# Designing a minibinder against a YbgC/FadM thioesterase

The target is an acyl-CoA thioesterase of the YbgC/FadM family from Planctomycetales, or possibly one domain of it. The site is a stretch of β-sheet with its adjoining loops.

Target sequence: MIYQHQIEIRVRYSETDAMGRLHHANFLNYFELGRTEQLRSLGQTYRQFEAAGLLLVVTKISVAYHRGARYDDLLQLITMTTRTTLARIDHQYALLRDNELIATANSTLACVDRQGNPQRLPEWLTIRES

Starting binder, 70 residues: MKKILYYAMLAEKDGVKIMIIQLTEKKFVMIDSEVEGDYKTLNLNAEQMLKYLKKNGIKIKKIFNFLQLQ

Here is the predicted structure of the unmutated complex.
Amino acid sequence: MIYQHQIEIRVRYSETDAMGRLHHANFLNYFELGRTEQLRSLGQTYRQFEAAGLLLVVTKISVAYHRGARYDDLLQLITMTTRTTLARIDHQYALLRDNELIATANSTLACVDRQGNPQRLPEWLTIRES
Amino acid sequence: MKKILYYAMLAEKDGVKIMIIQLTEKKFVMIDSEVEGDYKTLNLNAEQMLKYLKKNGIKIKKIFNFLQLQ
């Protein structure tokens, strides 16, 4: 079971504002990519999760912006699963450029069915004692 | 391009989750989940960092490695 995953992200021109800085909203898209690829690293996809009748929906996310990023910067995103409960999963994120911290974040997602009713997380997605 | 294996840790102090990331051979950041926007930079090597965590009552819950590009 993998509790941590890293990806590389190249900042695209379309993701920047008129000042050439990565727009604050696109950080959220990066964090989503991070947890999506973390799930893929476990041998599953979000599409497969949904085909099983389950959805992960964001209930809370907070972001701290420490430094700006610009077009063509190469960033590293570290995504950690920090906590699971019966129906919820918490992540922490660190976005780096070289040896600098660009942004940090945390999120809570809820496992629900297509009607929005709470559902149990699959056991393979839960944090287990090593 | 050379990748270097650095530490990433999930730790805890007094019920508060702390994400710890090694940025260089002699630099770590600690990110407290309860204090938004705050992080602490420590200019320590890995051995010194482990001593620091022990002395400050910070319990390591899980250690990961990650590959940093150089």

Target residues I78, M80, A94 and L96 form a hydrophobic patch, bordered by polar residues such as Q6, Q92, D98 and N106. All structures and changes in binding described here are computational predictions, unconfirmed by measurement. Each variant is made from, and compared with, the best design so far, called the incumbent. Edits always refer to the binder.

## The hydrophobic patch and its border

The first variant is M19S/L69I. Binder M19, on strand 2, lies across target I78, M80, Q92, Y93 and A94, while L69, on strand 5, meets target E8. The variant is much less likely to bind, by the model, and has no reliable placement. Removing methionine's nonpolar bulk is a plausible cause, though the edits are not separated.

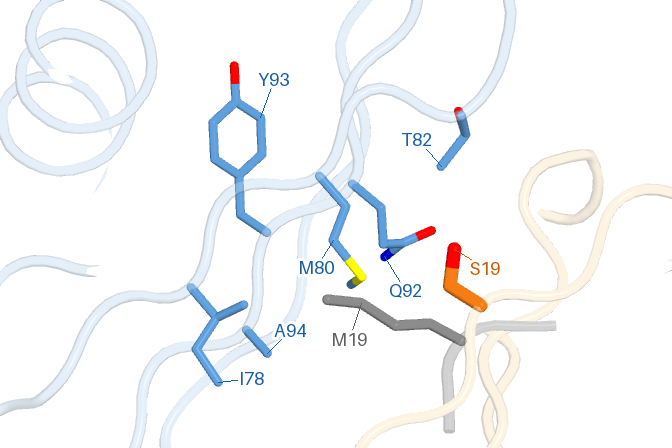
M19S beside target I78, M80 and A94, with the old side chain gray, the new one orange and target residues blue. In every panel, a dashed line is a polar contact in that particular model; the discussion ignores those that don't recur across predictions.

A8E/F64M changes A8 on strand 1, which grazes target M80, and F64 on strand 5, which rests against target Y3, Q4 and M80. It is predicted to bind far worse. No dependable complex emerges, perhaps because glutamate brings a charge close to the hydrophobic patch.

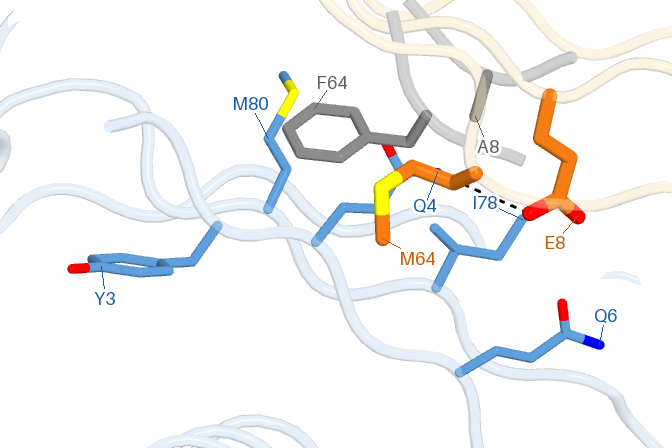
A8E and F64M near target Y3, Q4, I78 and M80.

## The binder loop and strand 5

E36Q replaces a loop glutamate that hydrogen-bonds to target S62. The variant is predicted to bind more tightly and becomes the incumbent. Q36 lies along target S62 and T104 to N106, hydrogen-bonding to Q92, T104 and the backbone of A105. Binder S33 also gains a backbone hydrogen bond to target N106. An amide can both donate and accept hydrogen bonds, which probably suits this uncharged polar surface better than a carboxylate does.

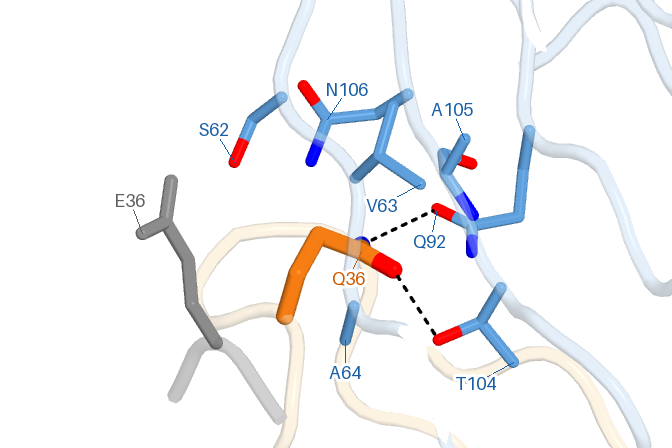
E36Q among target S62, Q92, T104, A105 and N106.

In V35H/L67V, the old loop valine has no lasting target contact, and L67 hydrogen-bonds through its backbone to target Q6 and Q76. The pair is predicted to bind better, and both edits are carried forward. H35 remains free of steady contacts, and V67 keeps the backbone bonds. Binder Y39 gains a hydrogen bond to target R67, while binder K3 loses a salt bridge to target E8 and binder Q36 leaves target S62. These shifts do not clearly explain the gain.

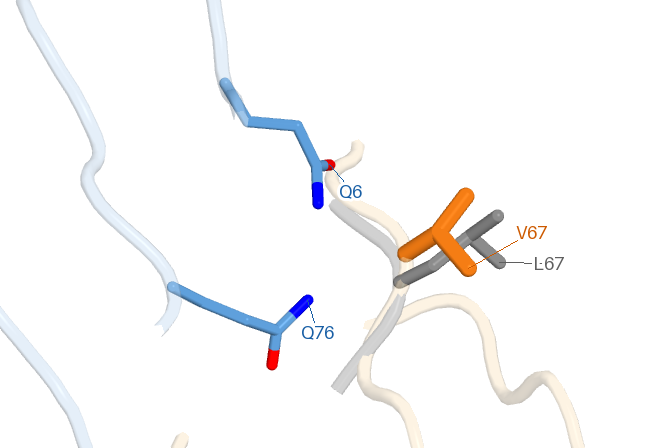
L67V beside target Q6 and Q76.

A8R/L69I alters the alanine near target M80 and the leucine that now touches target E8 and bonds through its backbone to target Q76. This variant is predicted to bind more weakly. R8 hydrogen-bonds to target Q4 and Q6 and reaches I78, but strand 5 loosens: I69 has no steady partner, F66 leaves target I78 and L96, and V67 loses its bond to target Q6. Arginine may be competing with strand 5 for the same surface.

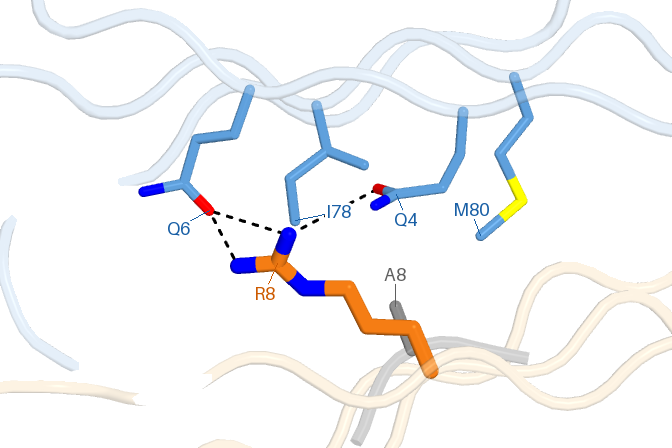
A8R near target Q4, Q6, I78 and M80.

L69V alone shortens the side chain beside target E8. It is predicted to bind about as well as the incumbent, which stays. V69 only brushes target E8 and D98, suggesting that leucine's contacts here contribute little.

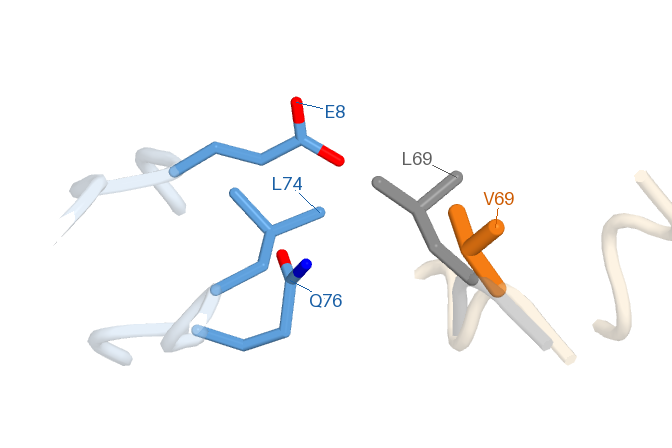
L69V with target E8, L74 and Q76.

## The aromatic side chains of strand 5

F64Y/L69V repeats that edit and adds a hydroxyl to F64, whose ring lies against target I2, Y3, Q4 and M80. The combination is predicted to bind worse. Y64 retains only target Q4 and M80. Because L69V alone changes little, the tyrosine is the likely cause, and its hydroxyl may fit poorly where phenylalanine sits.

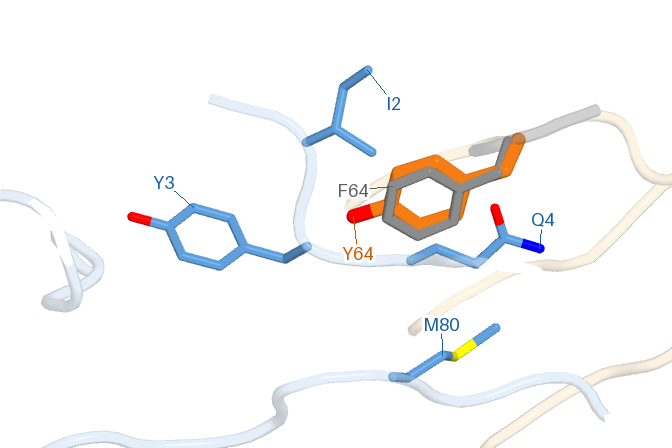
F64Y against target I2, Y3, Q4 and M80.

K17F/F64L replaces the same ring along with a strand 2 lysine that forms a salt bridge with target E129. Predicted binding is much weaker. F17 exchanges the salt bridge for contact with target T82, and L64 reaches only target Q4. Binder L10, L23 and Q36 lose contacts too. Either the missing charge pair or the reduced coverage at position 64 could be responsible.

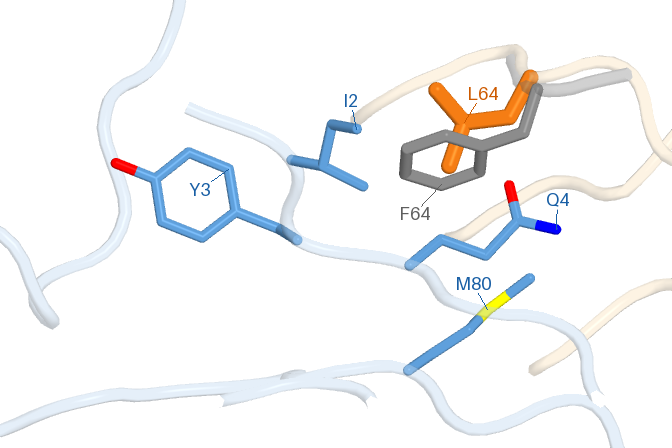
F64L beside target I2, Y3, Q4 and M80.

K61H/F66M changes a lysine that skims target I2 and a phenylalanine that covers target Q6, I78 and L96. By the model, this variant is less likely to bind. H61 settles against target I2, but M66 keeps only target I78. Binder L23 also leaves target L96, and binder F64 leaves target Y3. A flexible methionine may cover the patch less well than a broad ring.

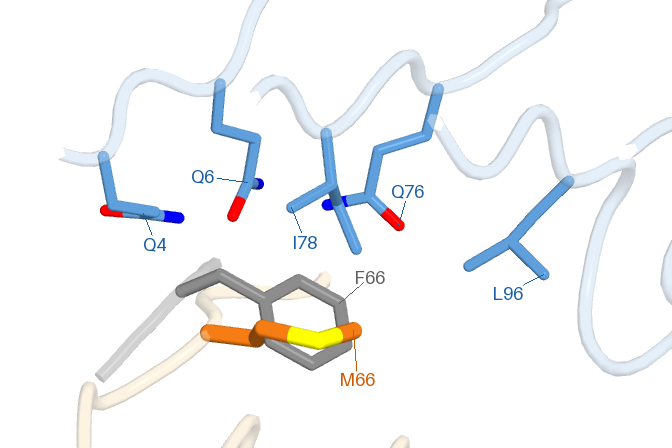
F66M near target Q6, I78 and L96.

## The binder's tail and the target loop at D98

K62R/Q68N edits a lysine touching target I2 and a glutamine that hydrogen-bonds to the backbone of target D98. Predicted binding is essentially unchanged, and the incumbent stays. R62 has no persistent contact, N68 only grazes target D98 and N99, and binder M19 leaves target I78. The lost contacts seem dispensable in this setting.

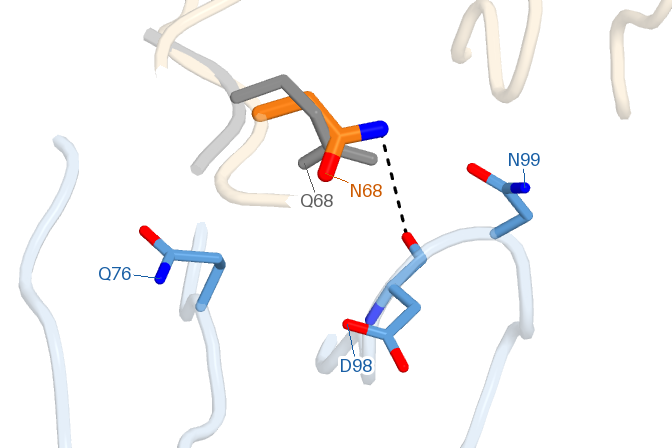
Q68N near target Q76, D98 and N99.

M19D/L69K puts charges in place of the methionine on the hydrophobic patch and the leucine beside target E8. The model makes it far less likely to bind and finds no convincing pose. Burying aspartate against nonpolar side chains would be costly, which may outweigh any attraction between K69 and target E8.

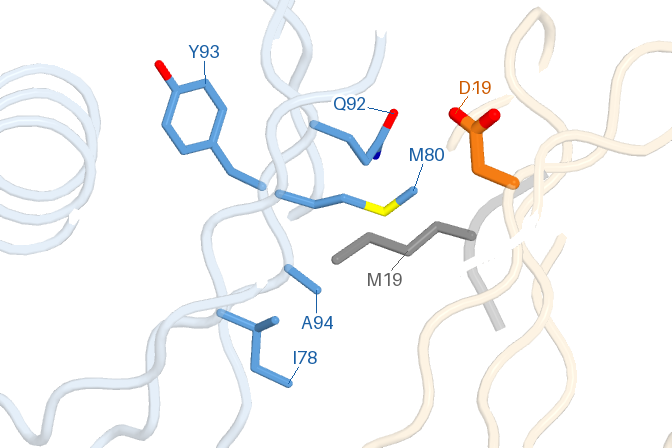
M19D among target I78, M80, Q92, Y93 and A94.

Q68L removes the amide that bonds to the backbone of target D98. It is predicted to bind more weakly. Leucine's side chain cannot make that bond and only skims target Q76, D98 and N99. Binder M19 gains target T104, but binder M19 and I21 both leave target I78, and binder Q36 loses its backbone bond to T104. Since asparagine is tolerated at position 68, polarity probably matters more than length.

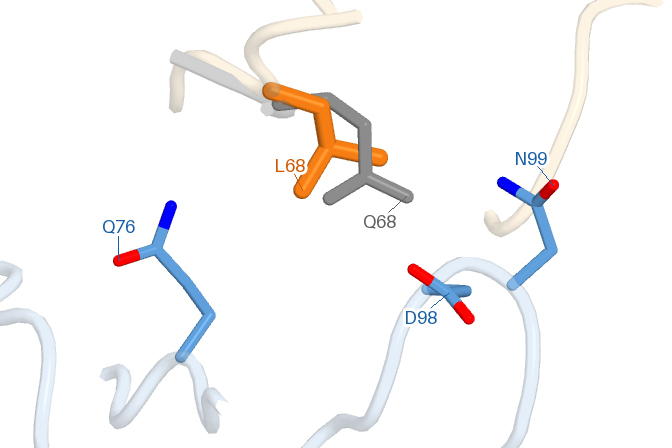
Q68L beside target Q76, D98 and N99.

Q68N/L69V shortens both the glutamine bonded to target D98 and the leucine beside target E8. This variant is predicted to bind more tightly and becomes the incumbent. N68 holds the bond to the D98 backbone, and V69 finds the nonpolar target L74. Binder L10 gains target M80 and binder Q70 gains target D98, although binder M19 leaves target I78 and binder V67 loses its bond to target Q76. Neither edit brings a gain in its earlier settings, so the shorter neighbours may need each other to seat the tail.

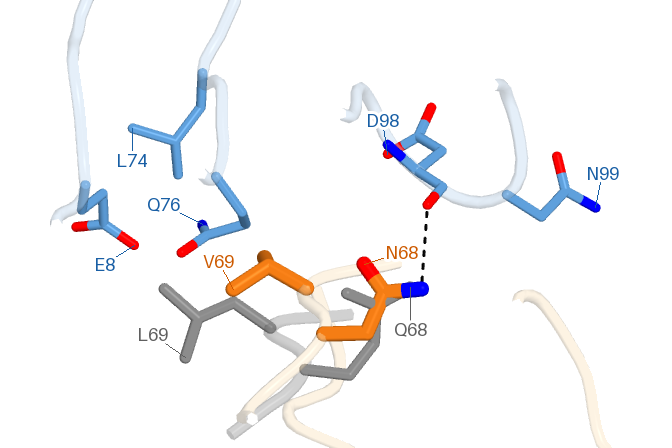
Q68N and L69V with target E8, L74, Q76 and D98.

## Across the face of the sheet

M9S/Q36F changes a strand 1 methionine at the fringe of target M80 and the loop glutamine, which now bonds to target T104 and touches A105. It is predicted to bind worse. S9 stays at the fringe, while F36 spreads over target S62 to A64 and T104 to N106. However, binder M19 and I21 both leave target A94. The ring may gain its contacts at the expense of the central patch, though M9S could also contribute.

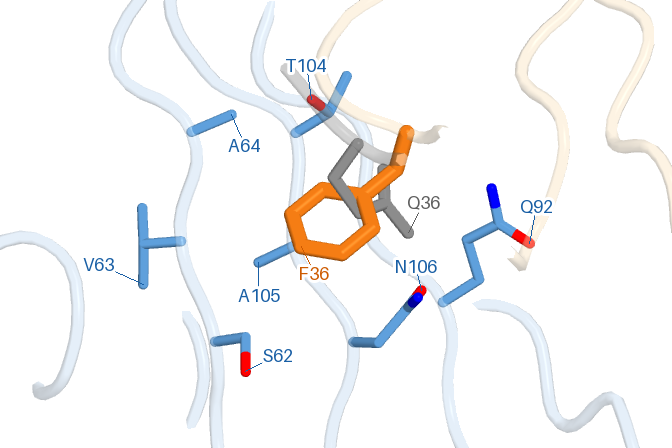
Q36F over target S62, V63, A64, T104, A105 and N106.

K27Q/F64Y alters a strand 3 lysine lightly touching target N99 and the ring against target I2, Y3, Q4 and M80. The pair is predicted to bind much more weakly. Q27 remains peripheral, Y64 loses target Y3, and binder L23 and Q70 leave target L96 and D98, respectively. This fits the earlier tyrosine result, but the lost lysine may add to the decline.

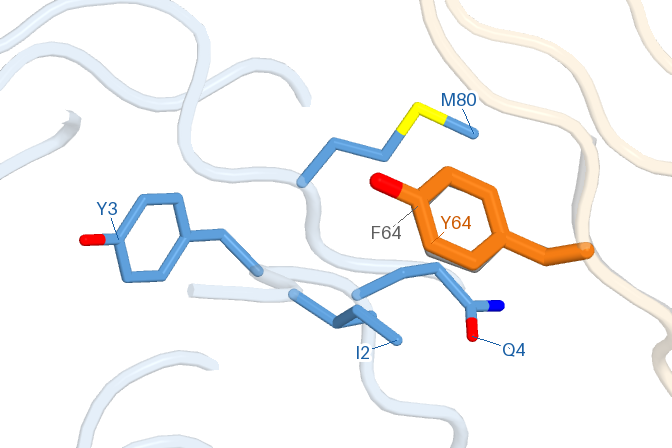
F64Y with target I2, Y3, Q4 and M80.

In M19L/S33E, the old methionine spans target M80, Q92, Y93 and A94, and the serine bonds through its backbone to target N106. The variant is predicted to bind far worse. E33 keeps that bond, but L19 no longer reaches target Y93 or A94, and binder I21 leaves target I78. Branched leucine may lack methionine's reach, although the new charge at position 33 is another possible cause.

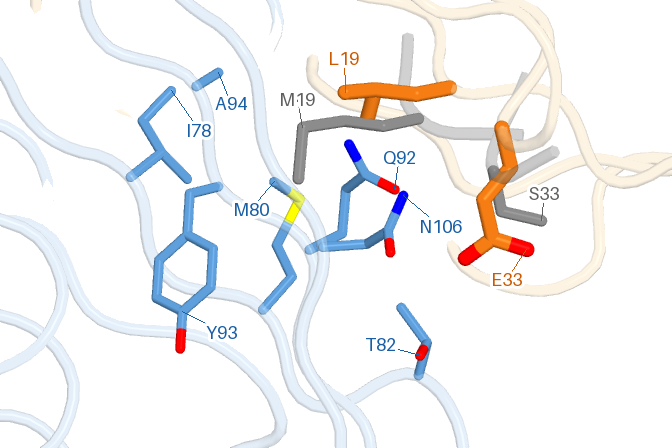
M19L and S33E near target M80, Q92, A94 and N106.

L10Q/V67L replaces a strand 1 leucine lying against target I2, M80 and T82, and restores leucine where the backbone bonds to target Q6. By the model, binding is much less likely. Both positions keep their partners, while binder Q36 loses its backbone bond to target T104 and binder Q70 leaves target D98. An amide is probably a poor match for the largely nonpolar surroundings of position 10, and reversing L67V may also cost something.

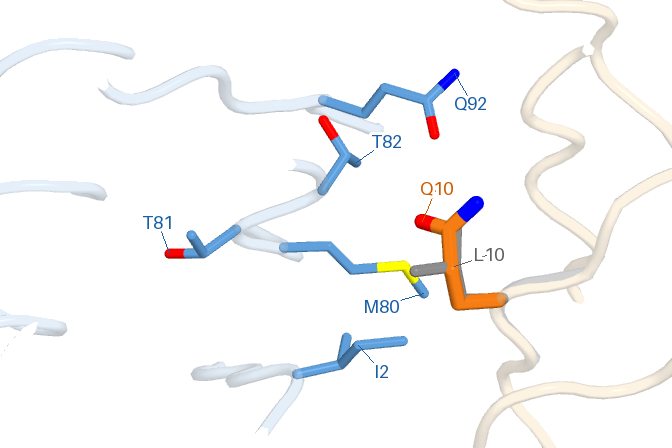
L10Q against target I2, M80 and T82.

## The rim of the interface

Y6R/K17R changes a strand 1 tyrosine with no steady target contact and a lysine that now rests on target T82. It is predicted to bind better, and both edits enter the incumbent. R6 has no steady contact either, while R17 touches target T82 and R83 despite the like charge. Binder V69 gains target Q76, and binder Q70 hydrogen-bonds to target N99. Arginine side chains can stack on each other, which might help, but neither edit can be credited alone.

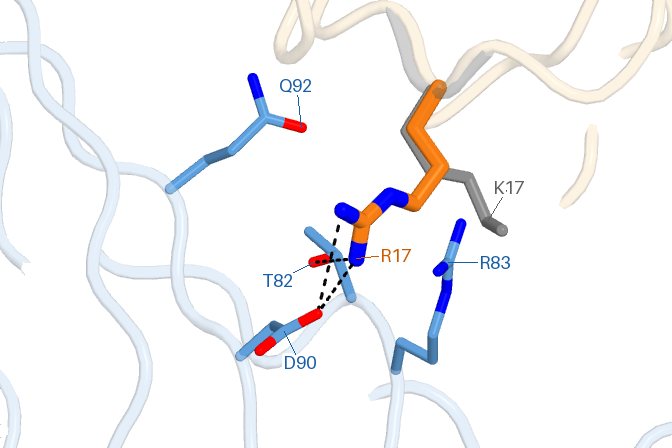
K17R beside target T82 and R83.

F64M/Q70L replaces the ring on target I2, Y3, Q4 and M80 and the terminal glutamine at target D98 and N99. It is predicted to bind about equally well and is not adopted. M64 keeps target Q4 and M80, L70 keeps target D98, and binder N65 gains a backbone hydrogen bond to target Q4. That bond may offset the losses, so a ring at position 64 does not appear essential here.

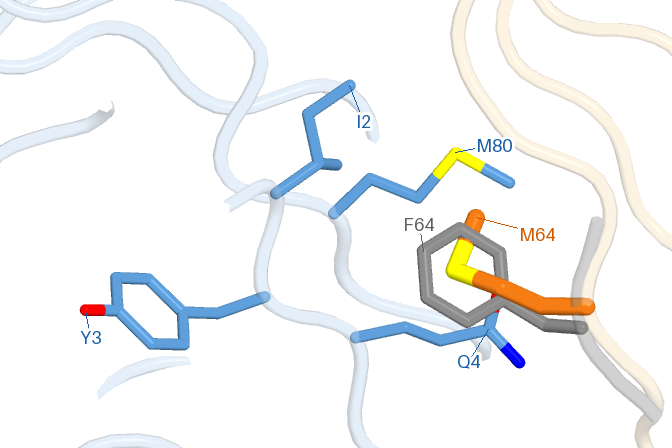
F64M near target I2, Y3, Q4 and M80.

## The whole interface

The best design carries Y6R/K17R/V35H/E36Q/L67V/Q68N/L69V. It is predicted to bind far more tightly than the starting binder, with a confidently modelled interface.

Final sequence: MKKILRYAMLAEKDGVRIMIIQLTEKKFVMIDSEHQGDYKTLNLNAEQMLKYLKKNGIKIKKIFNFVNVQ

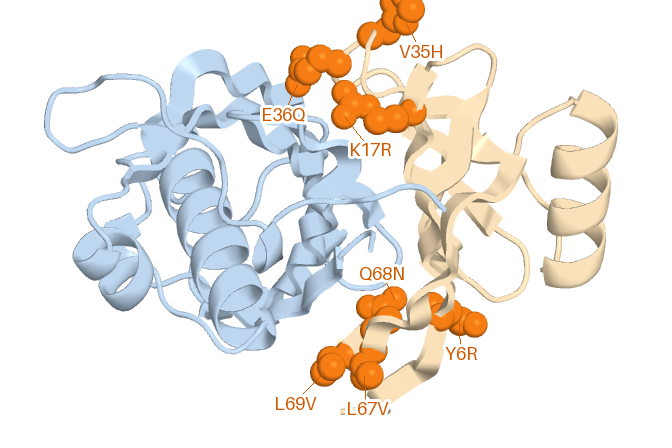
The final complex, with the target pale blue, the binder pale orange and side chains that differ from the start as orange spheres.

The predictions favor a nonpolar centre, with binder L10, M19, I21, F64 and F66 covering target I2, I78, M80, A94 and L96. They support keeping leucine at 10, methionine at 19 and phenylalanine at 66, although this evidence comes from paired edits. Phenylalanine suits position 64, and methionine is tolerated there alongside Q70L.

Around that centre, they favor neutral amides at binder positions 36 and 68, with N68 paired with V69 so that the tail meets target D98 and L74. Backbone hydrogen bonds from binder S33, G37 and V67, together with binder Y39 against target H66, R67 and L101, support the edges. Arginines at binder positions 6 and 17 are favored as a pair.

The predictions disfavor variants with charged residues at binder position 8, polar residues at 10 or 19, tyrosine or leucine at 64, or hydrophobic replacements for the amides at 36 and 68. Even a side chain that makes extensive new contacts can accompany weaker predicted binding when coverage of the central patch slips.